# Substitutions in a nanobody against the bifunctional purine biosynthesis protein PurH

Target, from bacterial PurH: MEALIYAWKAVSVLKSNAIAIAKKDSVLGLGCGQTSRIDAVQLALWKAKKFGHDLTDSVCASDGFFPFRDCIDTLAKNGISAIIQPGGSKNDAECISACNELNIAMVFTGFRHFKH

Starting nanobody, numbered sequentially along the chain: QVQLVESGGGSVQAGGSLRLSCAASGSPLSRYNIGWFRQAPGKEREGVAALIPVLDRTYYANSVKGRFTVSLDNAKNTVYLQMNSLKPEDTALYYCAAVLVFDEGSLRPEGFDYWGQGTQVTVSA

All structures and outcomes here were computed, by predicting each complex and assessing its interface, and none was measured.

## Step 1: glycine 105 to glutamate

Taken on its own, changing glycine 105 to glutamate was predicted to disfavor binding. Gly105, in the binder's CDR3 loop, had no steady target contact, whereas glutamate formed a salt bridge with target Arg112. The new contact did not explain the decline; perhaps the loop needed glycine's backbone freedom. The starting design remained the template.

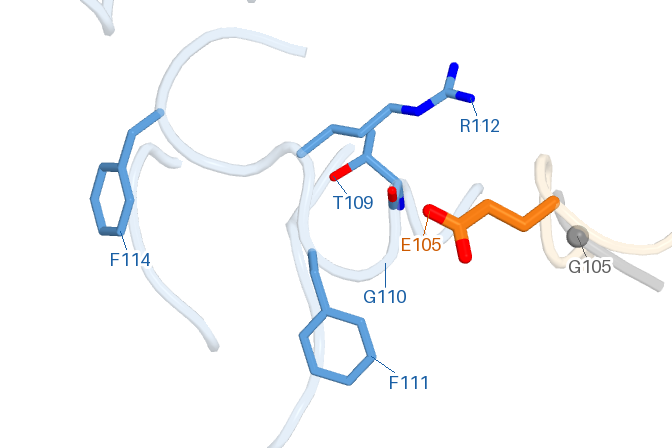
Glycine 105 to glutamate near target Thr109, Arg112 and Phe114, with the old side chain gray, the new one orange and target residues blue. Throughout, dashed lines are the polar contacts of just the one model drawn; the text counts only contacts that most of the models share.

## Step 2: tyrosine 59 to isoleucine and phenylalanine 102 to arginine

With tyrosine 59 changed to isoleucine and phenylalanine 102 to arginine, predicted binding worsened sharply, and the template was kept. Tyr59 in CDR2 had no lasting contact, but Phe102 in CDR3 had hydrogen-bonded, backbone to backbone, with Met106 and Phe108 of a target strand. The variant could not be placed reliably. Arginine may have disturbed that pairing, although neither substitution was tested alone.

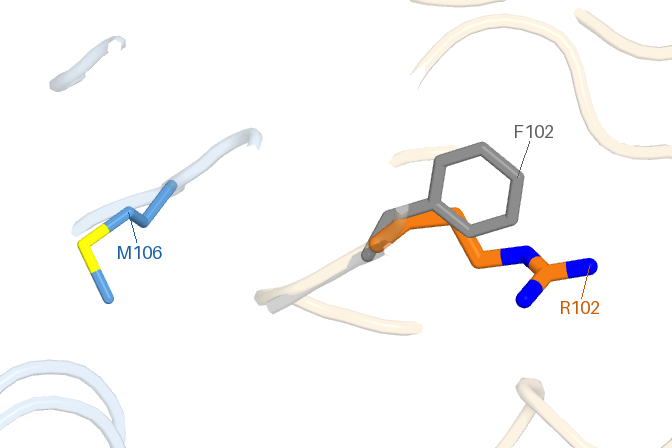
Phenylalanine 102 to arginine beside target Met106.

## Step 3: arginine 31 to lysine

Upon changing arginine 31 to lysine, the complex was predicted to form about as readily. In CDR1, Arg31 had made a salt bridge with target Asp57; lysine only grazed target Asn103 and Ala105. The bridge therefore seemed dispensable, though the template retained arginine.

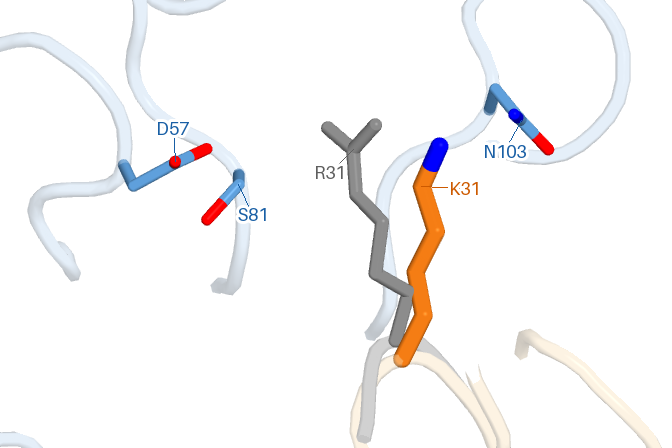
Arginine 31 to lysine with target Asp57, Ser81 and Asn103.

## Step 4: aspartate 103 to proline and serine 106 to lysine

Were aspartate 103 changed to proline and serine 106 to lysine, the target would be held far more weakly, according to the prediction. In CDR3, Asp103 had only brushed target Phe108, and Ser106 had no steady partner. No dependable binding arrangement emerged, and both substitutions were dropped. Proline restricts the backbone and may have distorted the neighboring strand pairing, but lysine could also have contributed.

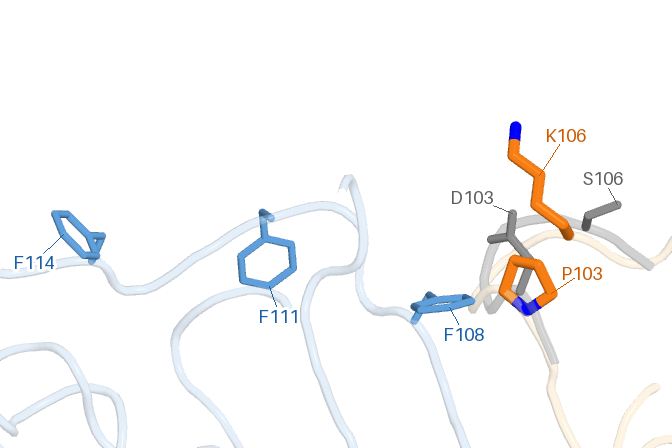
Aspartate 103 to proline and serine 106 to lysine near target Phe108, Phe111 and Phe114.

## Step 5: leucine 100 to aspartate and serine 106 to valine

Taken together, leucine 100 to aspartate and serine 106 to valine strongly disfavored modelled binding and were discarded. Leu100 in CDR3 had rested against target Asn100 and Asn103 while its backbone bonded to Met106; binder Ser106 had no such role. The variant's position was uncertain. A short, charged side chain plausibly replaced leucine's packing poorly, though valine's share was unknown.

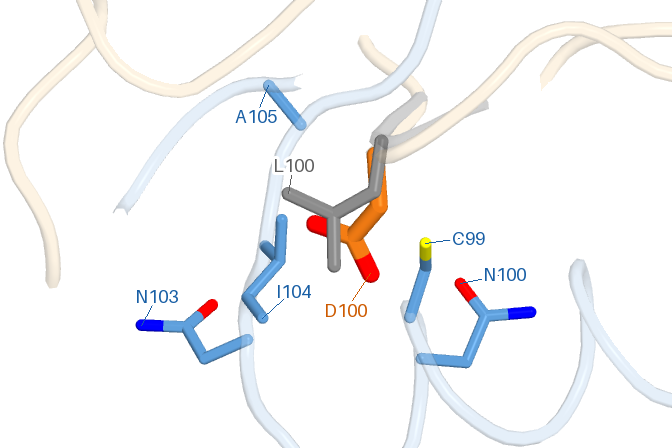
Leucine 100 to aspartate, laid onto the template's pose, near target Asn100, Asn103 and Ile104.

## Step 6: threonine 58 to histidine

With threonine 58 changed to histidine, predicted binding held steady. Neither residue at this CDR2 position engaged the target consistently, which probably explained the tolerance. The template was unchanged.

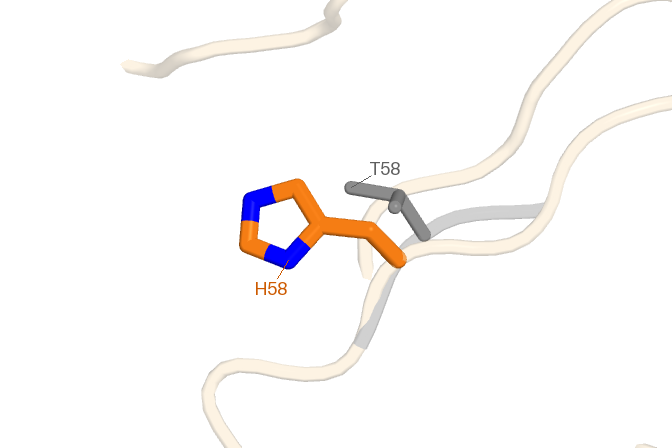
Threonine 58 to histidine, with no target residue close enough to be drawn.

## Step 7: aspartate 56 to histidine

Upon changing aspartate 56 to histidine, the modelled complex formed about as readily. Asp56 in CDR2 had lain against target Met1, and histidine lay against Glu2 instead. This exchange at the end of the target chain apparently mattered little, and aspartate stayed.

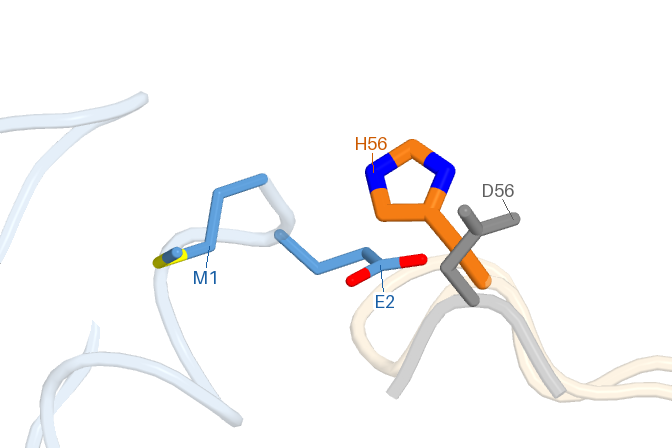
Aspartate 56 to histidine beside target Met1 and Glu2.

## Step 8: threonine 58 to phenylalanine and serine 106 to glutamate

Were threonine 58 changed to phenylalanine and serine 106 to glutamate, the target would be expected to be held about equally tightly. Neither position had a steady contact before or after. Binder Arg31 gained a hydrogen bond to the backbone of target Asn103 without evident benefit, and the template stood.

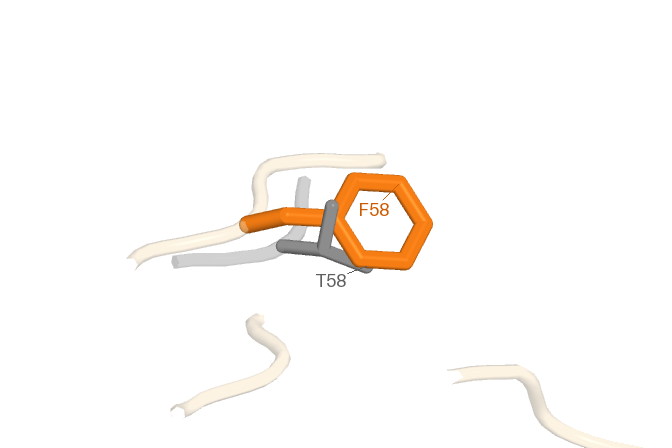
Threonine 58 to phenylalanine, with no target residue near enough to show.

## Step 9: arginine 31 to phenylalanine and leucine 100 to tyrosine

As a pair, arginine 31 to phenylalanine and leucine 100 to tyrosine were predicted to disfavor binding and were not retained. They replaced the partner of target Asp57 and the residue lying against target Asn100 and Asn103. Without a trustworthy placement or separate variants, the decline could not be assigned to either aromatic ring.

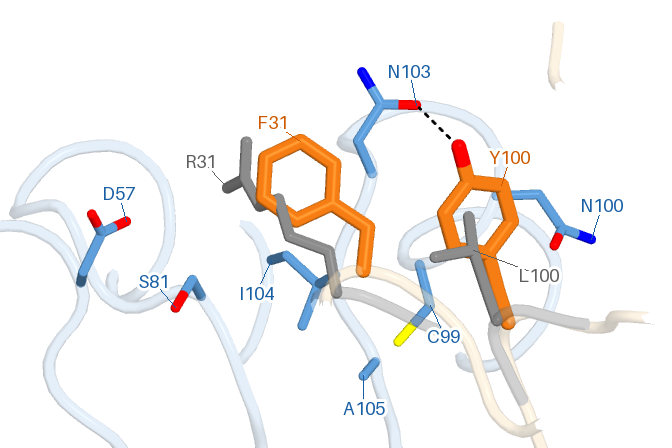
Leucine 100 to tyrosine and arginine 31 to phenylalanine near target Asp57, Asn100 and Asn103.

## Step 10: aspartate 56 to tyrosine and valine 101 to phenylalanine

With aspartate 56 changed to tyrosine and valine 101 to phenylalanine, computed binding worsened greatly. Asp56 had touched target Met1, while Val101 in CDR3 had nestled among Ile96 and Cys99 of a target helix and Met106 and Phe108 of the strand. The variant had no reliable pose and was dropped. Phenylalanine may have overfilled this hydrophobic pocket, although tyrosine could not be excluded as a cause.

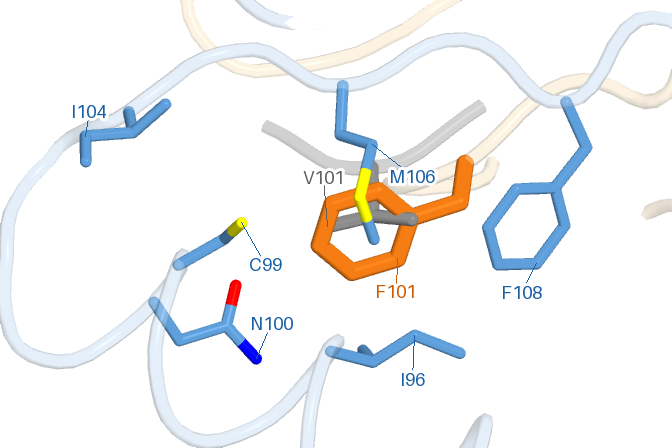
Valine 101 to phenylalanine among target Ile96, Cys99, Met106 and Phe108.

## Step 11: arginine 57 to tyrosine

Upon changing arginine 57 to tyrosine, the complex was predicted to form less readily. Arg57 in CDR2 had no persistent target contact, and the variant's placement was doubtful, so contacts offered no explanation. The template kept arginine.

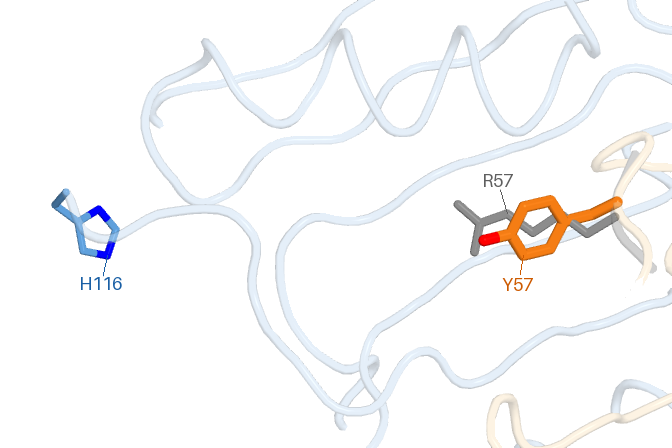
Arginine 57 to tyrosine near target His116.

## Step 12: leucine 100 to tryptophan

Were leucine 100 changed to tryptophan, the target would be held more tightly, the prediction indicated. Tryptophan preserved the backbone bond to target Met106 and the packing against Asn100 and Asn103, and also reached Ile104. Its broad ring system probably covered this junction of helix and loop more fully. The earlier tyrosine had been accompanied by another substitution, so it was no clean comparison. The Trp100 variant became the template.

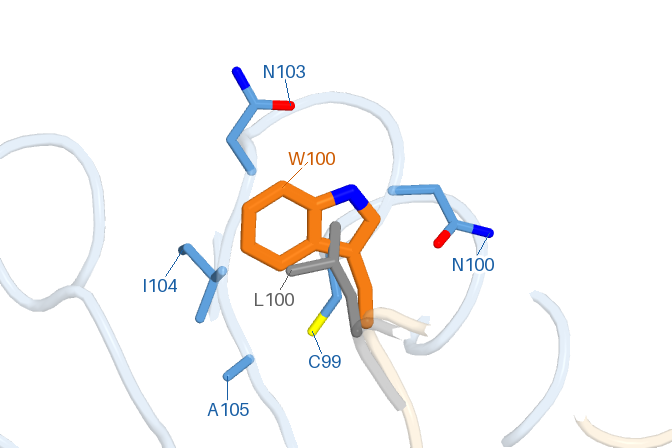
Leucine 100 to tryptophan against target Asn100, Asn103 and Ile104.

## Step 13: aspartate 103 to asparagine

Taken on its own, aspartate 103 to asparagine appeared neutral for predicted binding. The uncharged amide settled against target Phe108, which aspartate had only skimmed. Elsewhere, binder Val54 gained packing on target Leu4, but binder Asp56 approached the similarly charged target Glu2. These effects may have cancelled, and the template was unchanged.

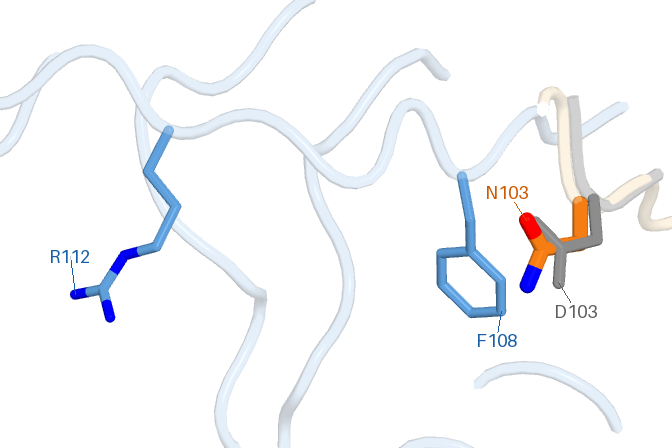
Aspartate 103 to asparagine near target Phe108 and Arg112.

## Step 14: glycine 105 to glutamate, alongside Trp100

With glycine 105 changed to glutamate in the Trp100 template, predicted binding worsened severely. Glycine again had no steady contact, and this time the variant could not be positioned with confidence. The repeated decline suggested that glycine supported the loop's shape, and it was retained.

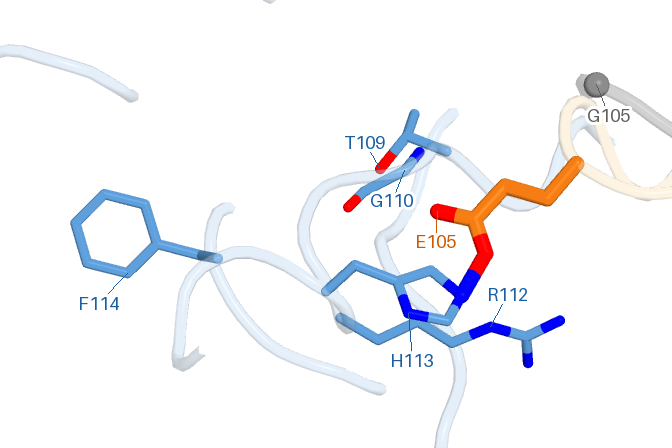
Glycine 105 to glutamate near target Thr109, Arg112 and His113.

## Step 15: aspartate 103 to asparagine and glutamate 104 to isoleucine

Upon changing aspartate 103 to asparagine and glutamate 104 to isoleucine, the modelled complex formed more readily. Binder Asn103 again leaned on target Phe108. In CDR3, Ile104 kept glutamate's backbone bond to Phe108 and its packing against target Val107 and Thr109. In CDR2, Val54 gained contact with target Leu4, and Leu55 exchanged target Ile84 for Ile5.

Because asparagine alone had been neutral, isoleucine probably supplied the gain, perhaps in concert with it. A β-branched, hydrophobic residue suits both a strand-like backbone and a valine neighbor. Both substitutions entered the template.

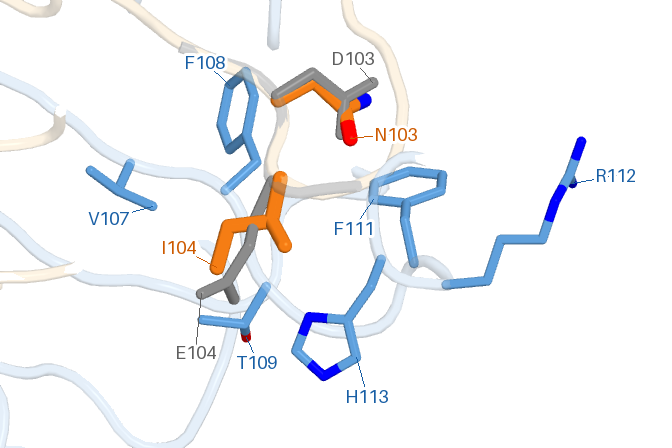
Glutamate 104 to isoleucine and aspartate 103 to asparagine along target Val107, Phe108 and Thr109.

## Step 16: leucine 55 to glutamate and phenylalanine 102 to glutamate

Were leucine 55 and phenylalanine 102 both changed to glutamate, the target would be expected to be held far more weakly. Leu55 had contacted target Leu4, Ile5 and Val107, and Phe102 had paired with the backbone of Met106 and Phe108. No credible pose was obtained, and the template stood. Burying charge against this nonpolar surface was probably costly, though the two effects were not separated.

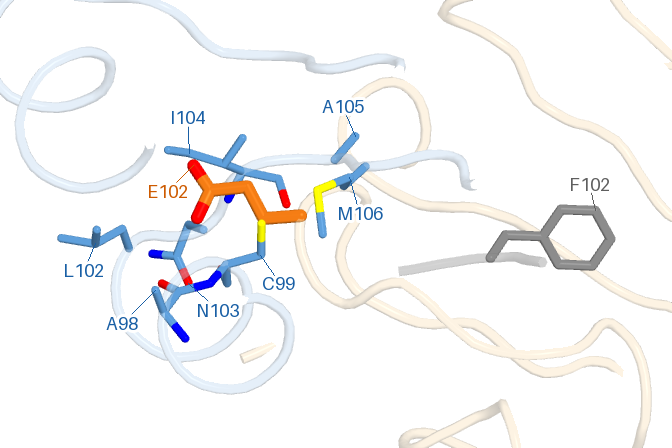
Phenylalanine 102 to glutamate, laid onto the template's pose, near target Cys99, Ala105 and Met106.

## Step 17: aspartate 56 to alanine and phenylalanine 112 to lysine

Taken together, aspartate 56 to alanine and phenylalanine 112 to lysine were predicted to favor binding. Asp56 had pressed against target Glu2, bringing negative charges together, whereas alanine merely brushed Met1. In CDR3, Phe112 had no steady contact, but lysine packed against target Asn100 and hydrogen-bonded to it through the backbone. Binder Glu110 also gained contact with target Phe108, while Leu55 lost Val107. Relieved repulsion and new contacts could each have helped, and both substitutions were carried forward.

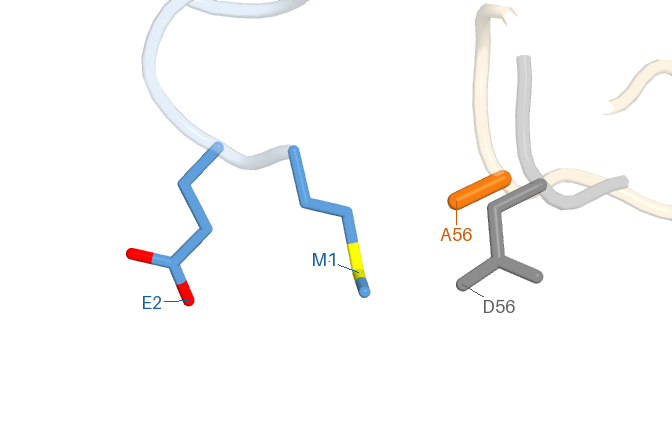
Aspartate 56 to alanine beside target Met1 and Glu2.

## The resulting design

The best design combined Ala56, Trp100, Asn103, Ile104 and Lys112. It was predicted to bind far better than the starting nanobody, with a confidently modelled interface.

Its sequence: QVQLVESGGGSVQAGGSLRLSCAASGSPLSRYNIGWFRQAPGKEREGVAALIPVLARTYYANSVKGRFTVSLDNAKNTVYLQMNSLKPEDTALYYCAAVWVFNIGSLRPEGKDYWGQGTQVTVSA

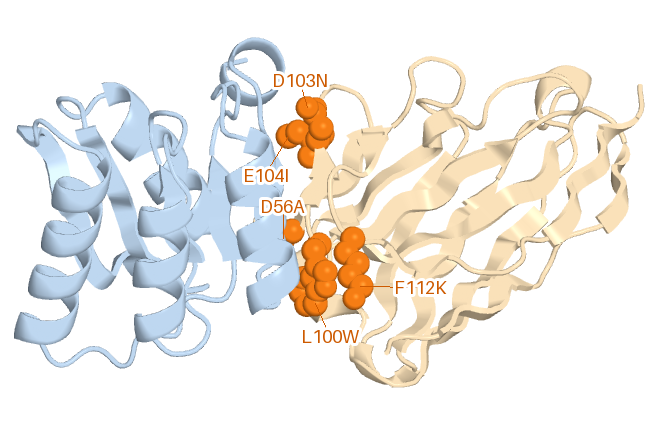
The whole final complex, with the target pale blue, the binder pale orange and side chains that differ from the start as orange spheres.

## What the target wanted from a binder

The predictions favored a CDR3 whose backbone, at positions 100, 102 and 104, paired with target Met106 and Phe108. Along this stretch they favored broad tryptophan at 100, compact valine in the hydrophobic pocket at 101, retained phenylalanine at 102, and isoleucine at 104 against target Val107 and Thr109, accompanied by asparagine at 103. In CDR2, nonpolar Ile52, Val54 and Leu55 together covered target Leu4, Ile5, Val59, Ala82, Ile84 and Val107. Small, uncharged Ala56 was favored jointly with Lys112, which met target Asn100.

The clearest substitutions to avoid were glutamate for Gly105 and tyrosine for Arg57, each unfavorable alone. Paired substitutions also cautioned against charge at 55, 100 or 102, a bulky ring at 101 and proline at 103. Overall, the predictions rewarded nonpolar packing around an intact backbone pairing more than salt bridges.